# Reading a nanobody interface on ThiS, mutation by mutation

The target is bacterial ThiS, a small sulfur carrier protein in thiamine biosynthesis. The site combines strands and loops from its compact fold with part of the glycine-rich C-terminal stretch in this sequence.

Target sequence: MIRVVINGEEQSLERPLTVAEYVASLPVNRRWVAVARNGEVVPRHRWHEILIEEGDVVEVVRMVGGGAPRDGTMVVESRGPDQPTGGERV

Starting nanobody: QVQLQESGGGLVQPGGSLRLSCAASGSTSGIFLMGWYRQDPGKGRELVALILASGRAFYAGSVKGRFTISRDNAKNTVYLEMSSLKPEDTAVYYCNANASLGGGRDAEFWGQGTQVTVSS

The predicted pose of the binder on its target:
């Protein structure tokens, strides 16, 4: 058991997980989220190697294209408010 | 529907500082995330910093401790204060915004970019 803070809420994980494993356990489209650990963004290509460990503060944030840059304007259908919401809605 | 206007780029010596601005206009009420990306010649565009509407900020490891992202919600403007600049910070810097359009749809918008050059 490890204790972590995710999107401002204390949680317990059974064991340290990679970012990839943790995101896979969530009811989210992994293509539309970004992850930060202790104030630092975890790049998508490192999700499989970066562990969430005891005492970590993690944010899972809704982001079009999951933070992958694209040219021009892009519209993506979101799945509504039951996604993790590290971002504020106005 | 959202237009982003970057400013503040330029030529600076190593160790110097710059402040980038990104003003958002148009249908801005749905913006929930803004950020800065940069693109080196010969590389893909990489994330530099993100800021939530709440003001909570996150950084790429390469800039954490040197760069500060902030926002002025009244002006719909996001800033990137860059200090201790290094030659490897040379890039075109792009502002990005993510906005809800309603109806379960999100969109992202990009600025045209502003050049930052760090050279002796």
């Amino acid at each position: 058991m490890i204790r972590v803070v995710i999107n401002g809420e204390e949680q317990s994980l059974e064991r340290p997980l990679t970012v990839a494993e943790y995101v896979a356990s969530l009811p989210v489209n992994r293509r539309w989220v970004a992850v930060a650990r202790n104030g630092e963004v975890v790049p998508r290509h490192r999700w499989h190697e970066i562990l969430i460990e005891e005492g970590d503060v993690v944010e899972v944030v809704r982001m079009v294209g999951g933070g992958a840059p694209r040219d021009g304007t892009m519209v993506v259908e979101s799945r509504g408010p039951d996604q993790p919401t590290g971002g504020e809605r106005v | 529907q959202v237009q982003l206007q970057e400013s503040g780029g330029g030529l600076v010596q190593p160790g110097g500082s710059l402040r980038l601005s990104c003003a958002a206009s148009g249908s801005t009420s749905g913006i929930f995330l803004m950020g800065w990306y940069r693109q080196d010649p010969g590389k893909g565009r990489e994330l530099v910093a993100l800021i939530l509407a709440s003001g909570r900020a996150f950084y790429a490891g390469s800039v954490k401790g040197r760069f500060t992202i902030s926002r002025d919600n009244a002006k719909n403007t996001v800033y990137l204060e860059m200090s201790s600049l290094k030659p490897e910070d040379t890039a075109v810097y792009y502002c990005n915004a993510n906005a809800s359009l309603g109806g379960g749809r999100d969109a992202e918008f990009w600025g045209q970019g502003t050049q930052v050059t760090v050279s002796s």

Numbering is sequential along each chain and follows no antibody scheme. All structures and outcomes here come from a model's predictions, and none is measured.

At the start, the nanobody's CDR1 lies against target Val61, Arg62 and Met63. CDR2 covers target Ala36, Gly39, Val41 and Glu59, while CDR3 meets target Val64 and runs alongside Thr73 to Ser78. Mutations are always in the nanobody, and each design is compared with the incumbent, the best one so far.

## 1. Phe32Leu

Phe32Leu ranks far worse than the start. In CDR1, Phe32 rests against target Arg62, and with leucine the model cannot place the nanobody reliably. An aromatic face is a good partner for arginine, so the smaller, branched side chain may be a poor substitute.

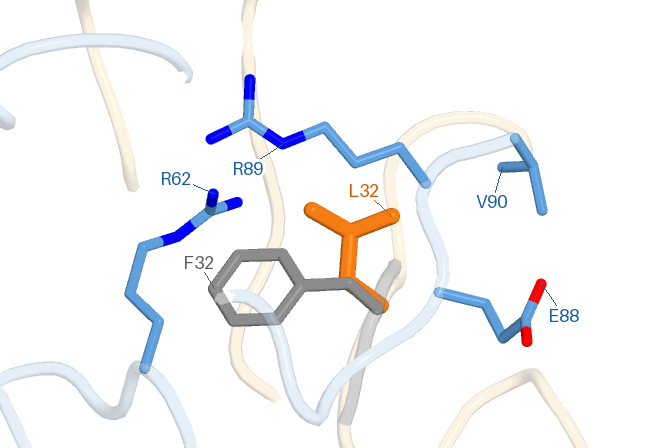
Phe32Leu laid onto the earlier pose near target Arg62, with the old side chain gray, the new one orange and target residues blue. Each close-up shows one of several predicted models, with close polar atoms joined by dashes; the discussion ignores those that don't recur across predictions.

## 2. Asn98Ala

Asn98Ala is predicted to diminish binding sharply. Asn98, in CDR3, touches target Val64 and hydrogen-bonds to its backbone. Alanine's methyl group cannot make that bond, which plausibly explains why the docking becomes uncertain.

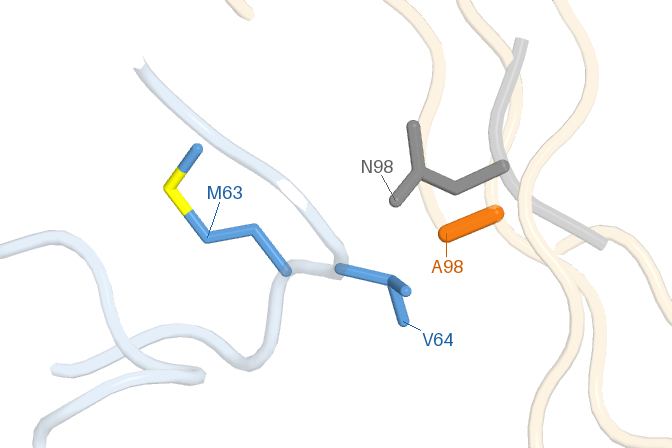
Asn98Ala beside target Met63 and Val64.

## 3. Leu33Tyr

Leu33Tyr brings a large predicted loss. Leu33 of CDR1 nestles against target Val61 and Met63, a natural hydrophobic match. The variant has no dependable pose, perhaps because a long, rigid ring with a polar tip does not fit there.

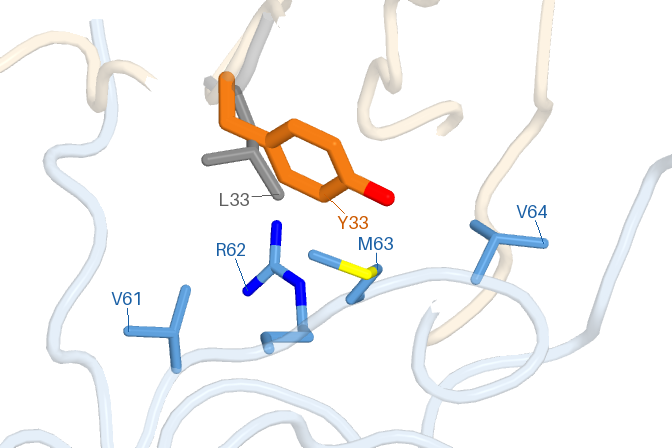
Leu33Tyr overlaid on the earlier pose, with target Val61 to Val64.

## 4. Ile31Met, Leu101Tyr, Asp106Asn

With Ile31Met, Leu101Tyr and Asp106Asn, the nanobody is much less likely to bind, by the model. Ile31 has no lasting target contact, but in CDR3 Leu101 touches target Val75 and Asp106 forms a salt bridge with target Arg62. Asparagine removes that charge, making it a suspect, though the unresolved complex cannot be blamed on one mutation.

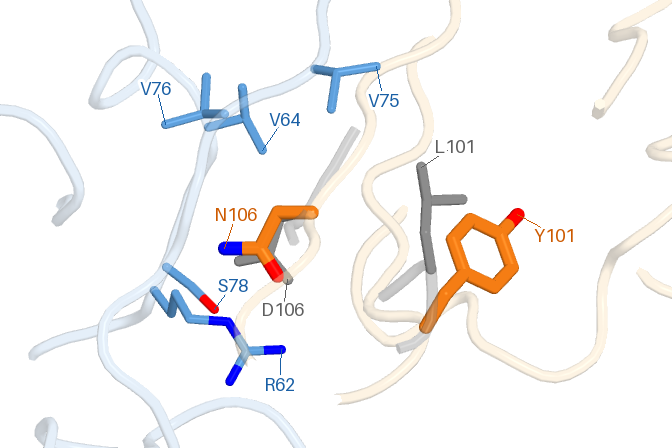
Asp106Asn and Leu101Tyr on the earlier pose, near target Arg62, Val64 and Val75.

## 5. Phe32Arg, Gly104Leu, Asp106Gly

Phe32Arg, Gly104Leu and Asp106Gly together rank far worse. Beside target Arg62, they replace a ring with a like charge and remove the salt-bridging acid. They also add bulk at Gly104, whose backbone hydrogen-bonds to target Ser78. Any of these could leave the model unsure of the docking.

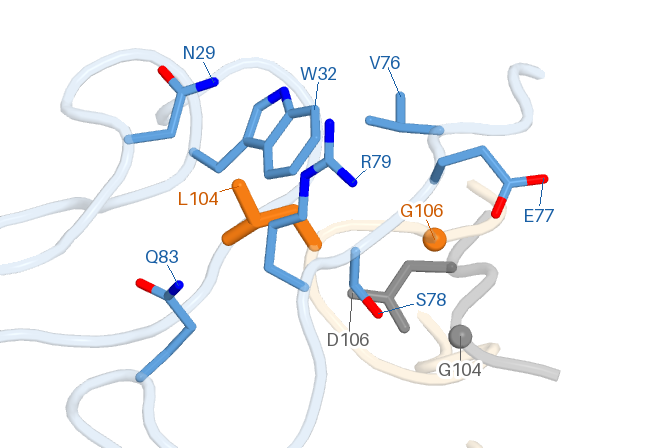
Gly104Leu and Asp106Gly superposed on the earlier pose, near target Val76 to Arg79.

## 6. Phe32Tyr, Ser54Asn, Asn98Phe, Arg105Leu

A steep predicted loss follows Phe32Tyr, Ser54Asn, Asn98Phe and Arg105Leu, and no trustworthy pose emerges. Tyrosine keeps a ring at position 32, and Ser54 has no consistent contact to lose. Arg105, however, lies against target Glu77, and phenylalanine cannot reproduce Asn98's hydrogen bond to target Val64. That loss echoes design 2 but is not isolated here.

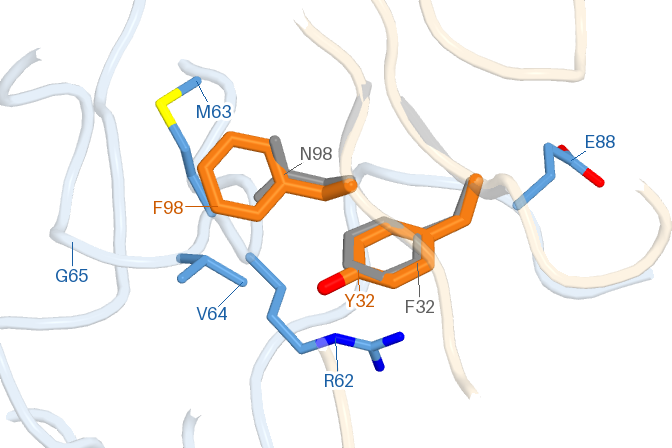
Asn98Phe and Phe32Tyr on the earlier pose, beside target Arg62 to Gly65.

## 7. Leu52Phe, Phe58Trp, Gly104Ala

The combination of Leu52Phe, Phe58Trp and Gly104Ala is predicted to diminish binding greatly. In CDR2, Leu52 meets target Val61, and Phe58 covers target Ala36, Gly39 and Glu59. Enlarging both could crowd this surface, but CDR3 changes too, and the arrangement is too uncertain to inspect.

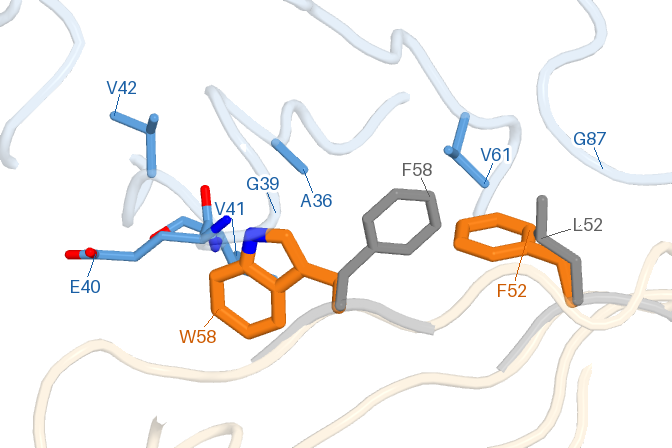
Phe58Trp and Leu52Phe laid onto the earlier pose, with target Ala36, Gly39, Val41 and Val61.

## 8. Ser29Asp, Phe32Asp, Arg105Gly

This design, with Ser29Asp, Phe32Asp and Arg105Gly, ranks far below the incumbent and finds no settled position. Ser29 makes no regular contact, while the other mutations remove the ring against target Arg62 and the side chain against target Glu77. An acid near arginine sounds attractive, but does not rescue this combination.

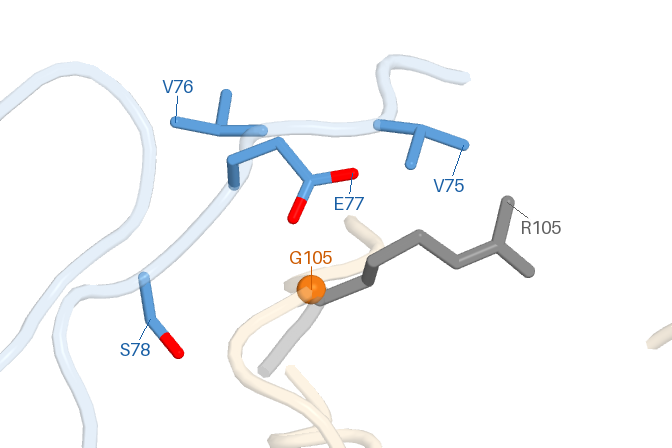
Arg105Gly on the earlier pose, alongside target Val75 to Ser78.

## 9. Ser29His, Ala53Pro, Asn98Ile

By the model, Ser29His, Ala53Pro and Asn98Ile make binding much less likely, with no clear docking. Ser29 is not a contact, and Ala53 only grazes target Val90, although proline could distort CDR2. Isoleucine is another side chain at 98 that cannot hydrogen-bond to target Val64, a possible common cause.

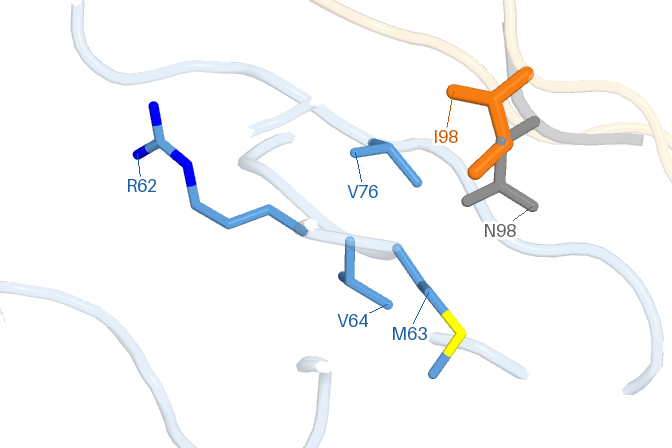
Asn98Ile among target Arg62, Met63, Val64 and Val76.

## 10. Phe32Asn, Leu33Phe, Leu50Phe, Gly104Glu

Phe32Asn, Leu33Phe, Leu50Phe and Gly104Glu produce a large predicted loss and an ill-defined complex. Leu33 and CDR2's Leu50 both touch target Met63, so two rings may overfill that space. The design also gives up the aromatic against target Arg62 and adds a charge near target Ser78, so the causes remain entangled.

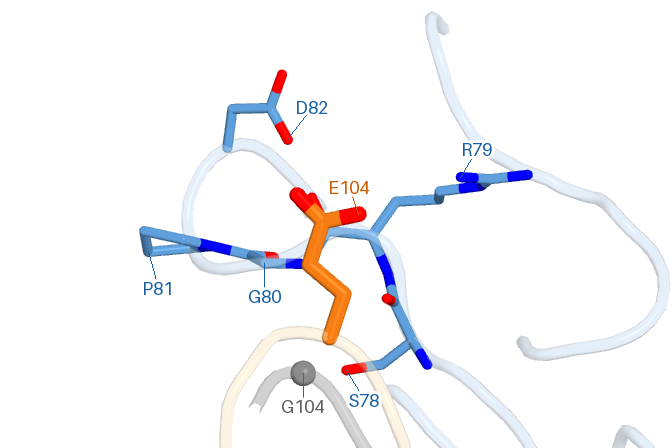
Gly104Glu overlaid on the earlier pose, next to target Ser78 to Asp82.

## 11. Arg56Lys

Arg56Lys ranks better and becomes the incumbent. In CDR2, either side chain lies against target Glu59 and forms a salt bridge with it. Elsewhere, nanobody Asp106 gains close packing against target Arg62. Lysine may let the nanobody seat a little differently, but the unchanged contacts at 56 do not explain the gain.

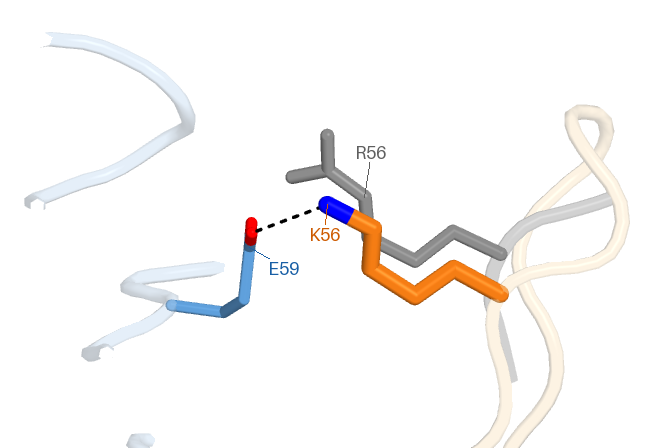
Arg56Lys with target Glu59.

## 12. Asp106Glu

Asp106Glu is predicted to diminish binding markedly. Glutamate retains the salt bridge with target Arg62 and the backbone pairing with target Val76, but loses aspartate's snug fit against target Arg62, Val64 and Ser78. The extra methylene seems awkward with these neighbours, even though the charge is conserved.

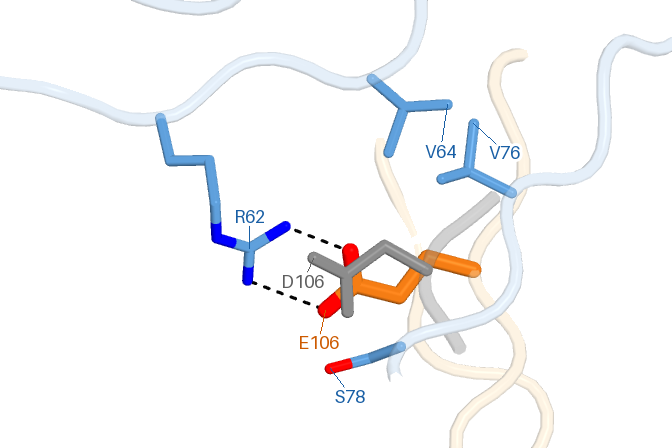
Asp106Glu surrounded by target Arg62, Val64, Val76 and Ser78.

## 13. Gly104Asn

Gly104Asn ranks about level with the incumbent and is not kept. Hydrogen bonding to target Ser78 survives, as it can when the nanobody supplies backbone atoms, although nanobody Asp106 loses touch with target Val64. Position 104 apparently does not require glycine.

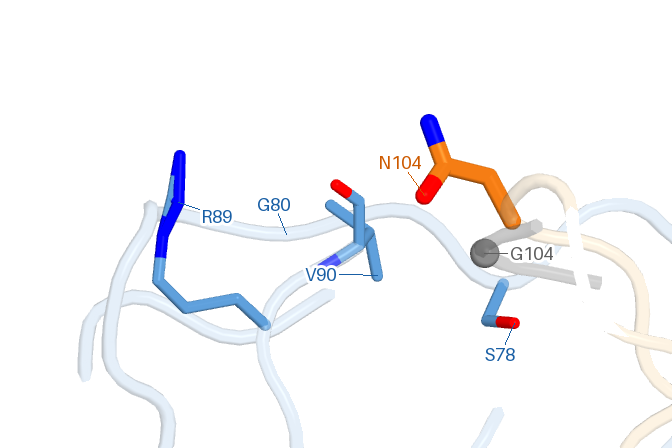
Gly104Asn near target Ser78, Gly80, Arg89 and Val90.

## 14. Phe58Glu

Phe58Glu gives a heavy predicted loss, and the model no longer settles on a pose. The ring covering target Ala36, Gly39 and Glu59 becomes a carboxylate. That probably sacrifices hydrophobic contact while repelling target Glu59.

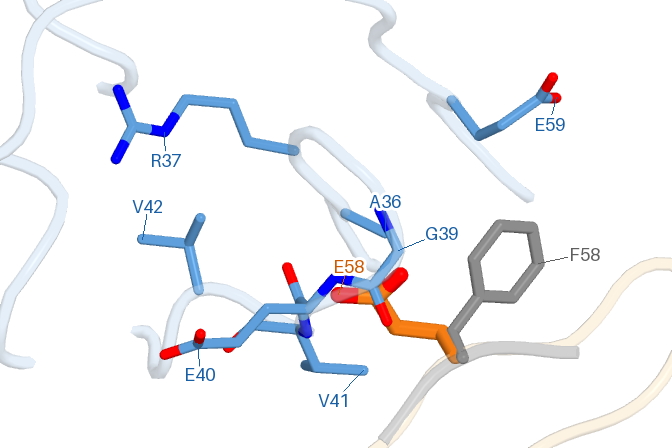
Phe58Glu placed on the earlier pose, with target Ala36, Gly39, Val41 and Glu59.

## 15. Leu33Met, Phe58Tyr, Asn98Tyr

Together, Leu33Met, Phe58Tyr and Asn98Tyr rank far worse, leaving the docking in doubt. The first two look conservative, but alter contacts with target Met63 and the patch around target Ala36. The third swaps the small amide bonded to target Val64 for a bulky ring. Their effects cannot be separated.

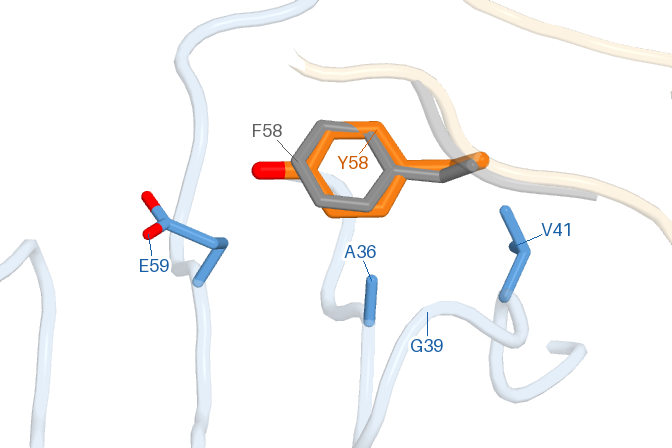
Phe58Tyr on the earlier pose, facing target Ala36, Gly39, Val41 and Glu59.

## 16. Phe32Ile, Ser100Asp, Glu108Asn, Phe109Gly

Phe32Ile, Ser100Asp, Glu108Asn and Phe109Gly leave the nanobody far less likely to bind, by the model. In the incumbent, Ser100 brushes target Arg62, Glu108 touches target Val64 and pairs backbones with Met74, and Phe109 rests on target Thr73. Trimming CDR3 while removing the ring at 32 may take away too much support, but there is no reliable structure to check.

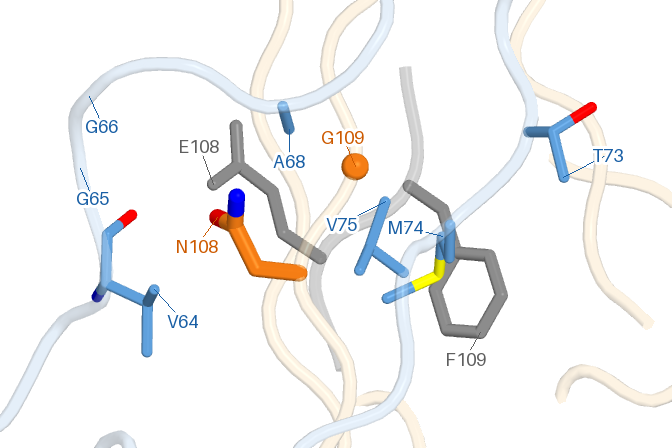
Glu108Asn and Phe109Gly near target Val64, Thr73 and Met74.

## 17. Leu50Gln

The single mutation Leu50Gln carries a large predicted loss and no convincing pose. Leu50 sits against target Met63. Glutamine is similar in size but polar, which suggests that this contact depends on hydrophobic character.

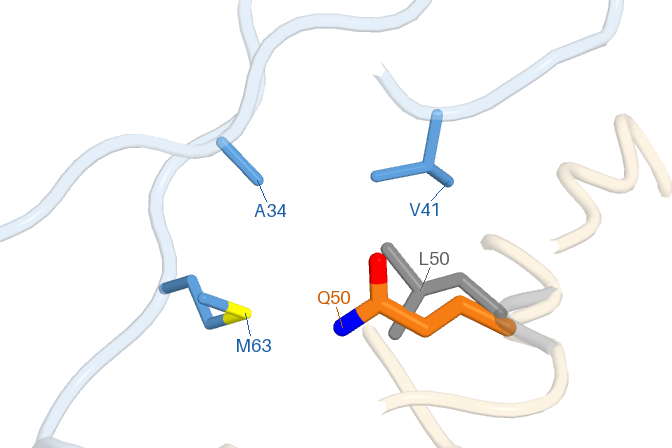
Leu50Gln laid onto the earlier pose, near target Ala34, Val41 and Met63.

## 18. Phe32Tyr, Phe58Leu, Asn98Gln, Asp106Glu

Phe32Tyr, Phe58Leu, Asn98Gln and Asp106Glu are predicted to boost binding, and all four join Lys56 in the new incumbent. Tyr32 only skims target Arg62 and Met63, while Leu58 covers the same residues as phenylalanine did. Gln98 preserves the hydrogen bond to target Val64's backbone and now lies against target Met63. Glu106 keeps the salt bridge with target Arg62 but loses aspartate's packing and its backbone pairing with target Val76.

Asp106Glu alone ranks far worse in design 12, so its cost is evidently offset or removed here. Lengthening 98 and 106 together may suit a different seating of CDR3, but no single mutation can take the credit.

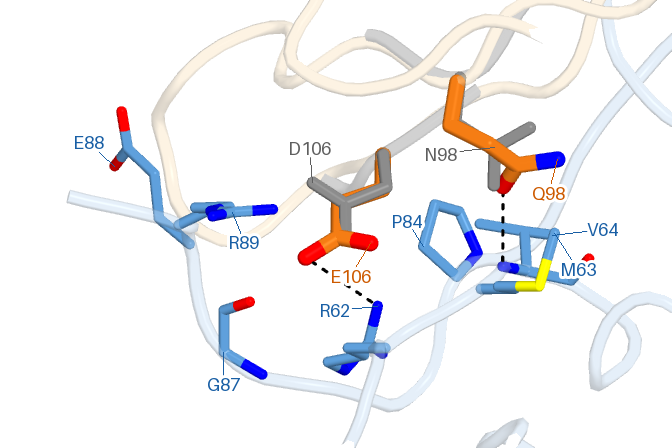
Asp106Glu and Asn98Gln near target Arg62, Met63 and Val64, with the earlier binder laid onto the new pose.

## 19. Ala57Gly, Gly104Asn, Glu108Leu

Ala57Gly, Gly104Asn and Glu108Leu bring a predicted gain, and this design takes over as incumbent. Position 57 just grazes target Gly39 either way. Gly104 has no stable contact in design 18, whereas Asn104 pairs backbones with target Met74. Leu108 keeps glutamate's contact with target Val64, adds target Glu77, and makes backbone hydrogen bonds with target Val76 and Ser78.

The pose also shifts. In the framework, Tyr37 now meets target Glu88, Gln39 and Arg45 meet target Pro84, and Arg45 leaves target Pro69. Leucine should suit a spot between a valine and an acid better than glutamate does, though the gain belongs to the trio.

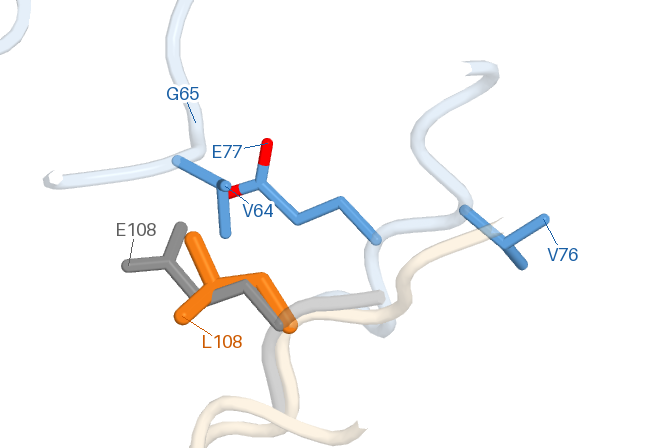
Glu108Leu near target Val64, Val76 and Glu77, with the earlier binder laid onto the new pose.

## What this target wants from a binder

Design 19 is the best overall, ranking far better than the start with a confidently modelled interface. It carries Phe32Tyr, Arg56Lys, Ala57Gly, Phe58Leu, Asn98Gln, Gly104Asn, Asp106Glu and Glu108Leu.

Final sequence: QVQLQESGGGLVQPGGSLRLSCAASGSTSGIYLMGWYRQDPGKGRELVALILASGKGLYAGSVKGRFTISRDNAKNTVYLEMSSLKPEDTAVYYCNAQASLGGNREALFWGQGTQVTVSS

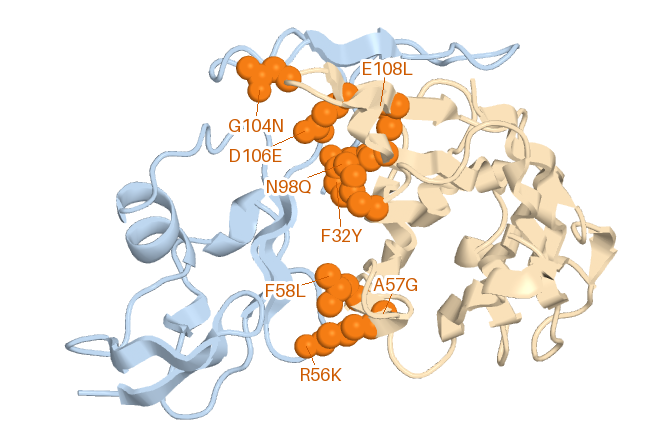
The whole final complex, with the target pale blue, the nanobody pale orange and side chains that differ from the start as orange spheres.

The predictions favor hydrophobic side chains of moderate size over the target's folded surface: Leu33 against target Val61, Leu50 against Met63, and leucine or phenylalanine at 58 over Ala36 and Gly39. Complementary charges accompany them, with Lys56 facing target Glu59 and an acid at 106 facing target Arg62. Position 98 appears to need an amide that can hydrogen-bond to target Val64's backbone. Only aromatic residues at 32 appear in well-ranked designs, although that contact is light after design 18.

Backbone pairing carries much of the rest. Nanobody Tyr59 pairs with target Gly39 and Val41, and CDR3 positions 104, 106 and 108 pair along target Met74 to Ser78, with Leu108 also covering Val64. Framework contacts with the target's tail are modelled too, but no mutation tests them directly.

The predictions argue against tyrosine at 33, a polar replacement at 50, an acid at 58, and losing either the ring at 32 or the amide at 98. They also warn against judging a mutation apart from its background, since glutamate at 106 is a large predicted loss alone yet belongs to the best design.